The binder covers a patch of its target, a bacterial DNA-binding protein, where strands carrying hydrophobic side chains and an aspartate adjoin loops bearing a glutamate, two glutamines and a tryptophan.

Target sequence: MQKALAPEISTWPDESPQLIGSRCGSCAATTFPVQQWCPRCSAAEMSDVLLPRRGTLVAWTTQGFPPGAPYAGPTGKEFVPFGVGLVQLGDVIRVEGRLTENDPAKLQFGQEVELTMVPFATDDEGAEIITFAFQPV

The binder is a nanobody, numbered sequentially along its chain, and starts as: EVQLVESGGGLVQAGESLRLSCAASGSIAEFLTVGWYRQPPGKQREGVAAILRGGTKQYAESVKGRFAISKANAKNTVYLQMNSLRPEDTAVYYCKVSRIGTSYWGQGTQVTVSS

A model of the two together, with the target as the first chain:
Amino acid sequence: MQKALAPEISTWPDESPQLIGSRCGSCAATTFPVQQWCPRCSAAEMSDVLLPRRGTLVAWTTQGFPPGAPYAGPTGKEFVPFGVGLVQLGDVIRVEGRLTENDPAKLQFGQEVELTMVPFATDDEGAEIITFAFQPV
Amino acid sequence: EVQLVESGGGLVQAGESLRLSCAASGSIAEFLTVGWYRQPPGKQREGVAAILRGGTKQYAESVKGRFAISKANAKNTVYLQMNSLRPEDTAVYYCKVSRIGTSYWGQGTQVTVSS
Repeated sequence: MQKALAPEISTWPDESPQLIGSRCGSCAATTFPVQQWCPRCSAAEMSDVLLPRRGTLVAWTTQGFPPGAPYAGPTGKEFVPFGVGLVQLGDVIRVEGRLTENDPAKLQFGQEVELTMVPFATDDEGAEIITFAFQPV
Repeated sequence: EVQLVESGGGLVQAGESLRLSCAASGSIAEFLTVGWYRQPPGKQREGVAAILRGGTKQYAESVKGRFAISKANAKNTVYLQMNSLRPEDTAVYYCKVSRIGTSYWGQGTQVTVSS
């Protein structure tokens, strides 16, 4: 049994999941995650939009220790270091997310990545918690 | 198609409370967002409060601490509890639900707060 960590941020479990953002009808700002009013111009005219699945890696780093709040993943002995990337999705928006590759020697500026859904944790009832990540193409 | 009907508006004195309800003609459990917006006299519509389907709530800064949004999925109803009302809260209040590519709005209910 699988369930989303944050069901509002993507179309998973659709076959080809996409992240869900908002676009302002007044100033065309794009946000992720969804916002009900524009953070740039305060307009209430926000539309939910699907973000592109593919992007390019702009920057990256590695989380070698569990992050502080609101991180809810494994800690202590069960913590596994993970890569974090800033990904330009199409020409629309930059999104920060986990990378499935955390070896710096295998990452480079501008490389193409694609949205994927990965296991993050298991809850008390044995359900596998799924979150989004970016994988090298 | 989903139809939304707001109720609970009216004329109140500053400092009083109102509770708005928004009854939906169909299920609201599956919507990405449900929320309340308002249009003050002579101004553009502005956001008030929203619930995302994961349970996260969003509030406009002007209403934080005074307004509370909730929903009852079993009743297909969204609520807005408005406490400590001020004259500047006077507006037509609209319920909205949305999913990708589709939004539904109610017809609105008038709230008037006199000093």

All structures and outcomes here are computed, with no laboratory measurement behind them. Each variant is made from the best design so far, the template, and compared with it. Edits always refer to the binder.

## Variant 1: positions 59 and 99

Y59->M + R99->K changes a CDR2 tyrosine that grazes target W37 and a CDR3 arginine that grazes target D48. The variant is predicted to bind better and becomes the template. Both new side chains remain peripheral, but binder Y37 gains a hydrogen bond to target Q36, and binder T56 one to target E8. The benefit may be indirect, and this comparison cannot divide it between the edits.

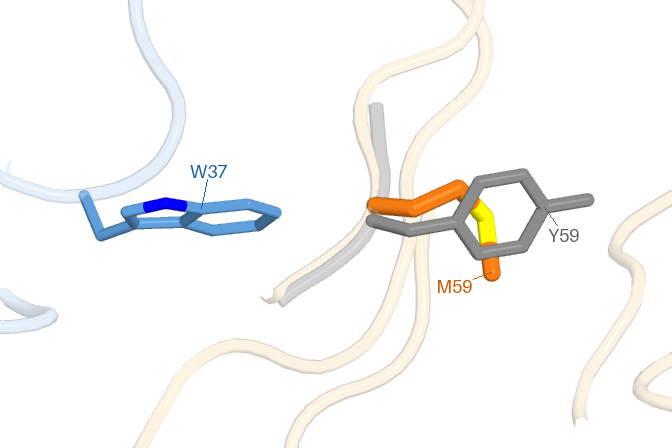
Y59->M beside target W37, with the old side chain gray, the new one orange and target residues blue. In every panel, a dashed line is a polar contact in that particular model; the text goes by what most predictions agree on, which may be fewer bonds.

## Variant 2: position 32

L32->F replaces a CDR1 leucine that rests against target E8, I20 and D48. The modelled interaction gets weaker. Phenylalanine keeps I20 and D48 but loses E8, while binder R53 and T56 pick up contacts with target T11 and E8, respectively. The rigid ring probably fits this space less well and shifts the neighbouring loop.

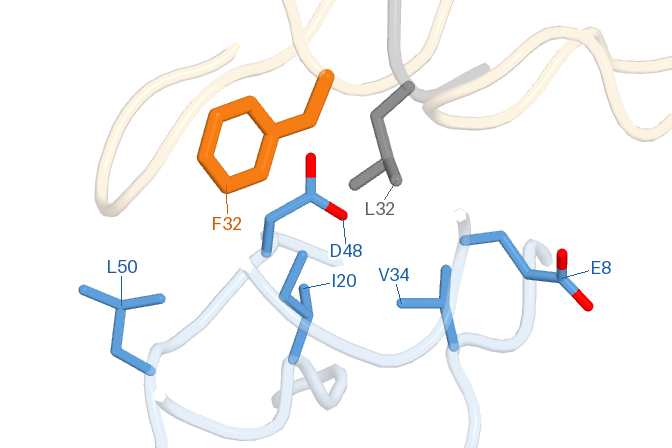
L32->F with target E8, I20 and D48.

## Variant 3: position 54

G54->R adds a long, charged side chain in CDR2, where glycine lightly brushes target P7 and E8. The variant scores far below the template. No reliable bound arrangement emerges, so there are no contacts to interpret. The loop may lack room for a side chain or need glycine's backbone freedom.

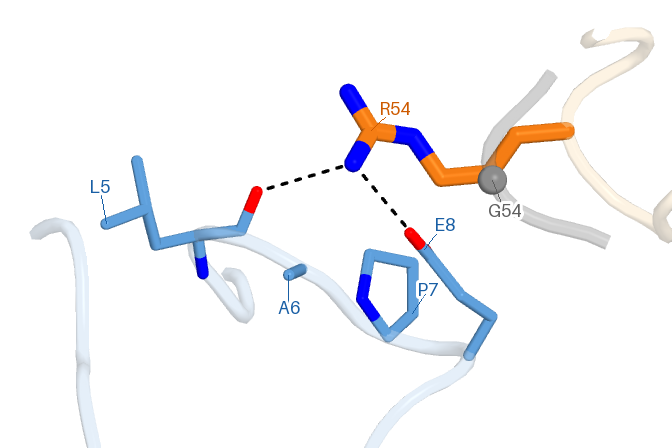
G54->R near target P7 and E8.

## Variant 4: position 33

T33->H alters a CDR1 threonine lying against target Q36. The result is inferior by the score. Histidine keeps that contact, touches target V34 and hydrogen-bonds to target D48. However, binder S98 loses its own bond to D48, and binder L32 leaves target E8. The ring seems to gain contacts at its neighbours' expense.

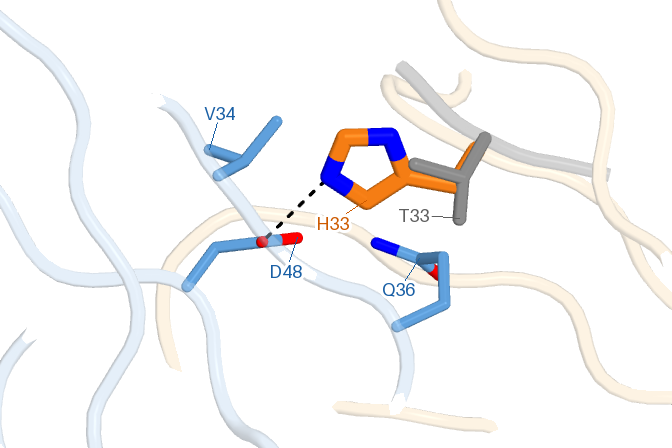
T33->H among target V34, Q36 and D48.

## Variant 5: positions 32 and 54

L32->N + G54->H changes both the leucine against target E8, I20 and D48 and the glycine near target P7 and E8. The variant is predicted to bind far worse, and the complex cannot be modelled with confidence. Lost hydrophobic contact at 32, crowding at 54, or both could be responsible.

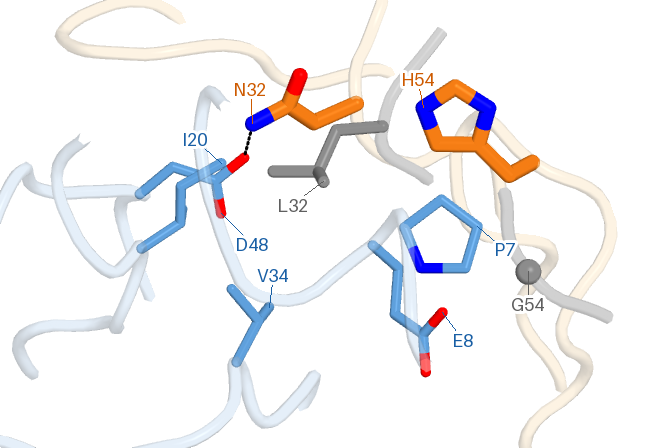
L32->N + G54->H with target P7, E8, I20 and D48.

## Variant 6: position 58

Q58->H replaces a CDR2 glutamine that hydrogen-bonds to the backbone of target V34 and Q36 and leans on target W37. The score is essentially unchanged, and the template stays. Histidine makes a hydrogen bond to Q36, while binder I100 gains contact with target V49. These may offset the lost interactions.

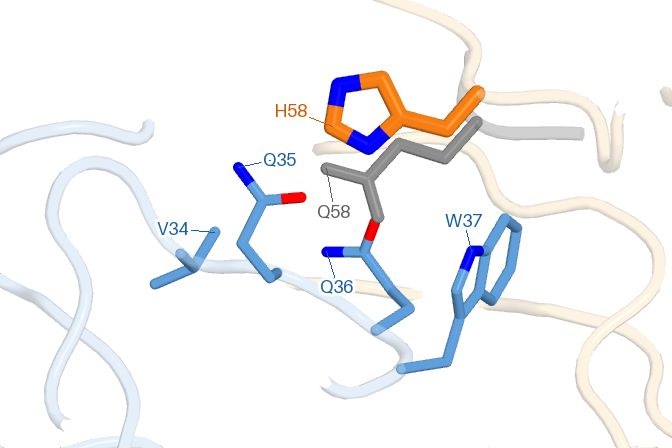
Q58->H beside target V34, Q36 and W37.

## Variant 7: positions 56 and 99

T56->Y + K99->R exchanges a CDR2 threonine hydrogen-bonded to target E8 and the lysine at the fringe of target D48. The pair scores below the template. Tyrosine only skims E8, arginine stays marginal, and binder R53 loses its packing against target P7. The missing hydrogen bond is a plausible cause, although the edits are not separated here.

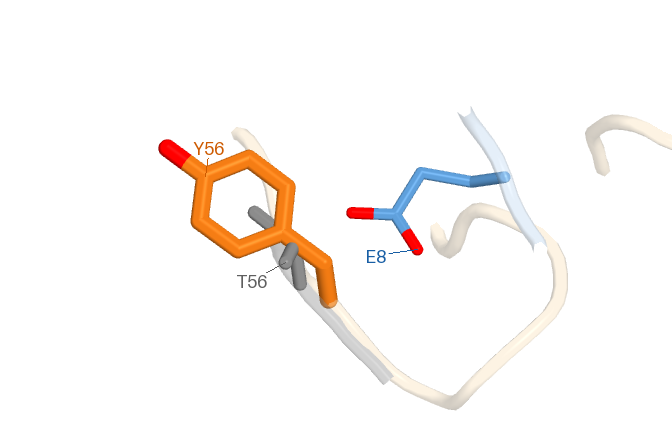
T56->Y next to target E8.

## Variant 8: position 33

T33->R lengthens the side chain that rests on target Q36. The modelled interaction gets stronger, and this variant becomes the template. Arginine lies along target Q35 and Q36, hydrogen-bonds to Q36 and the M46 backbone, and forms a salt bridge with D48. In the binder's framework, the W36 backbone gains a bond to target Q36, and Y37 one to the target A44 backbone, although binder R53 loses its packing against target P7. Unlike histidine, arginine appears long and flexible enough to reach D48 without displacing binder S98.

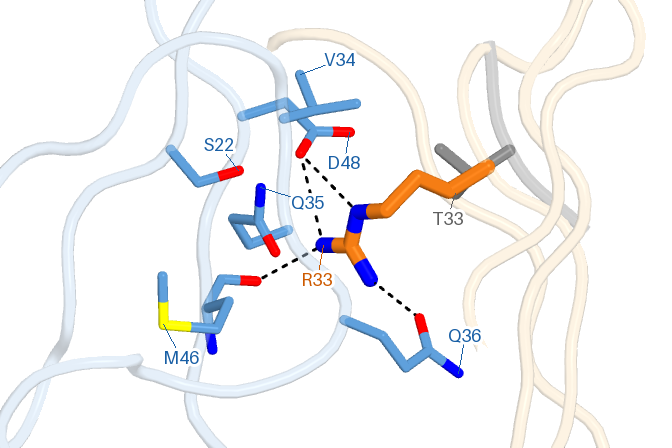
T33->R with target Q35, Q36, M46 and D48.

## Variant 9: positions 33 and 100

R33->E + I100->V reverses the charge that pairs with target D48 and shortens a CDR3 isoleucine contacting target I20, D48, V49 and L50. The variant is predicted to bind worse. Glutamate brings a like charge close to D48, and valine no longer reaches I20. Binder Y37 loses its hydrogen bonds to target Q36 and A44, though the binder K99 backbone gains one to D48. Repulsion and reduced packing may both contribute.

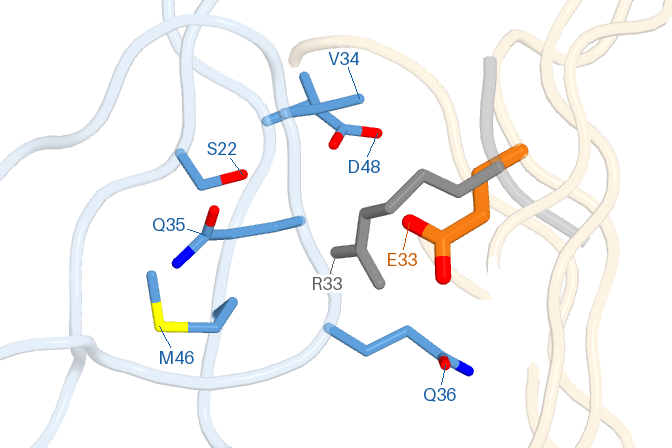
R33->E near target Q35, Q36, M46 and D48.

## Variant 10: positions 33 and 52

R33->M + L52->Y replaces the arginine linking target Q35, Q36, M46 and D48, along with a CDR2 leucine against target E8 and V34. The design is far inferior by the score. Methionine retains only packing against Q36, and the framework bonds gained with arginine disappear. Tyrosine keeps leucine's partners and adds a hydrogen bond to Q36. Loss of the polar network could explain the drop, but so could the ring's bulk.

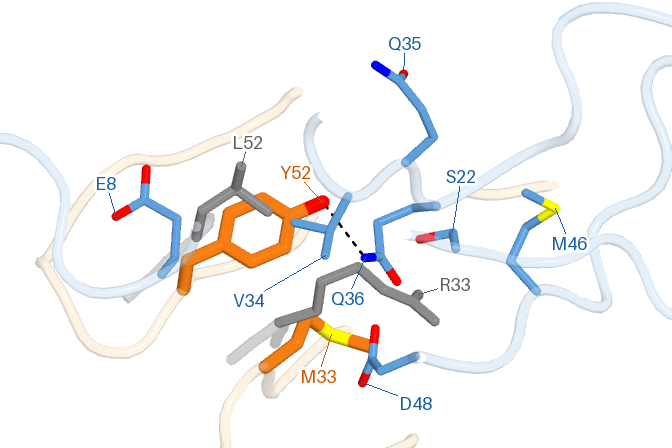
R33->M + L52->Y with target E8, V34, Q36 and D48.

## Variant 11: position 100

I100->E puts an acid in place of the isoleucine against target I20, D48, V49 and L50. The modelled interaction gets much weaker, and no dependable placement of the binder is found. A carboxylate is probably costly to bury on this hydrophobic patch, especially beside D48.

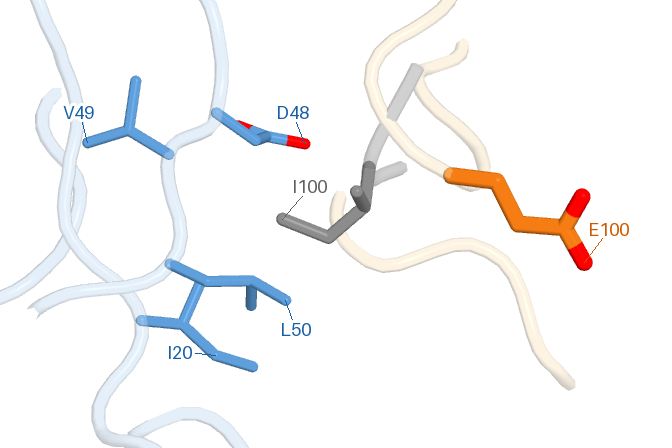
I100->E with target I20, D48, V49 and L50.

## Variant 12: position 99

K99->R restores the original residue where lysine just brushes target D48. The variant scores level with the template, which is retained. Arginine makes equally little contact, so either basic residue seems acceptable. This hints that the edits at 59 and 56 drove variants 1 and 7, respectively, though the template has since changed.

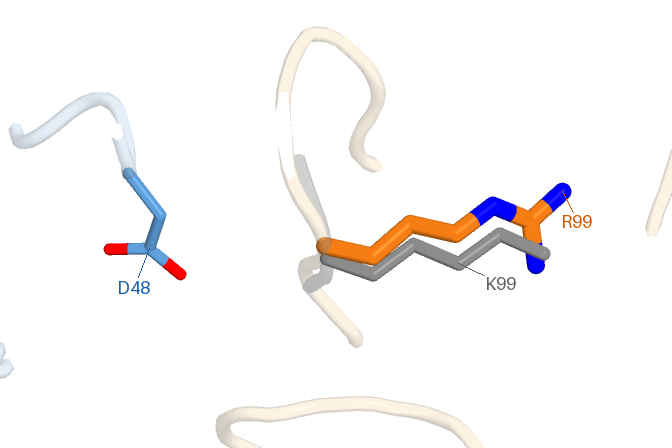
K99->R beside target D48.

## Variant 13: position 59

M59->Y returns tyrosine to a site where methionine makes only glancing contact with target W37. The design is predicted to bind far worse. Tyrosine is similarly peripheral, yet binder R33 loses its packing against target Q35 and Q36, and binder I100 leaves target I20. Local contacts do not explain the drop; methionine may help seat the binder as a whole.

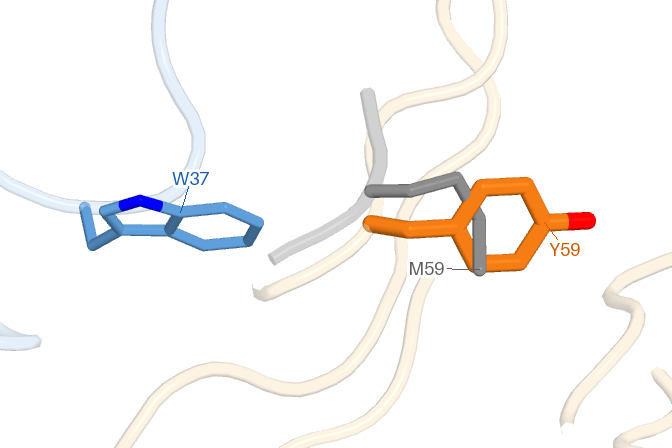
M59->Y beside target W37.

## Variant 14: position 53

R53->I replaces a CDR2 arginine that hydrogen-bonds to the target P7 backbone and lies against target E8. The modelled interaction holds about steady, and the edit is not kept. Isoleucine sits against both residues, while binder R33 loses contact with target Q35. Packing apparently serves here about as well as charge and a hydrogen bond.

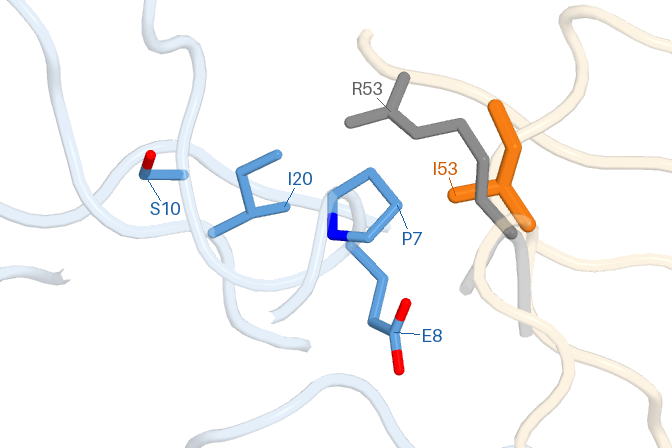
R53->I near target P7 and E8.

## Variant 15: positions 52 and 98

L52->F + S98->R enlarges the leucine against target E8 and V34 and a CDR3 serine hydrogen-bonded to target D48. The variant scores far below the template and yields no trustworthy complex. Either larger residue might crowd the interface, and R98 might also compete with binder R33 for D48.

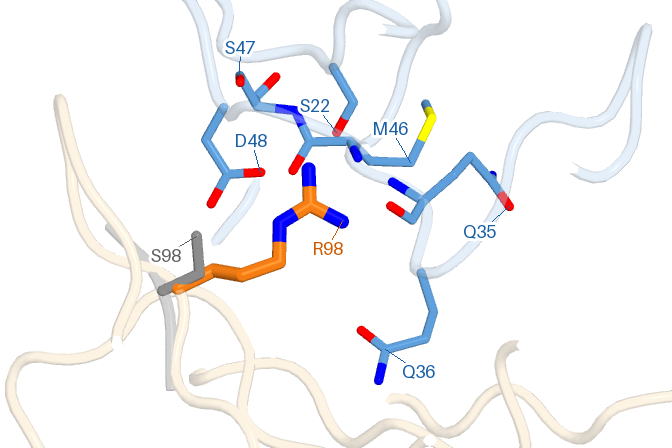
S98->R, laid onto the template's pose, near target Q36, M46 and D48.

## What the target favors

The best design is variant 8, carrying T33->R + Y59->M + R99->K. It is predicted to bind far better than the starting nanobody, with a confidently modelled interface.

Final sequence: EVQLVESGGGLVQAGESLRLSCAASGSIAEFLRVGWYRQPPGKQREGVAAILRGGTKQMAESVKGRFAISKANAKNTVYLQMNSLRPEDTAVYYCKVSKIGTSYWGQGTQVTVSS

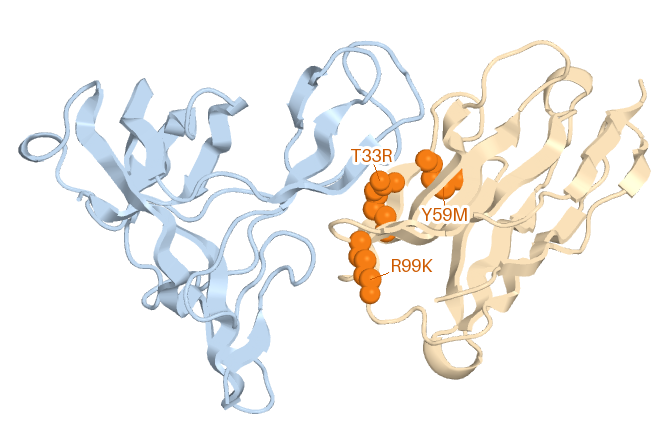
The final complex, with the target pale blue, the binder pale orange and side chains that differ from the start as orange spheres.

The predictions favor a polar network centred on target Q36 and D48. Binder R33 spans the two, supported by framework Y37 at Q36 and the small S98 at D48. Alongside it, aliphatic side chains suit the target's hydrophobic surfaces: binder I100 on target I20, V49 and L50, binder L32 on I20, and binder L52 on target V34. Near target E8, the models favor glycine at binder position 54 and probably a small hydrogen-bonding threonine at 56. Methionine is preferred to tyrosine at 59 despite little direct contact, whereas positions 53, 58 and 99 tolerate the substitutions tried.

The predictions argue against acidic residues near target D48, rings at binder positions 32 and 33, and large side chains at 54. Added bulk at 52, 56 or 98 also looks unfavorable, although it was tested only alongside other edits.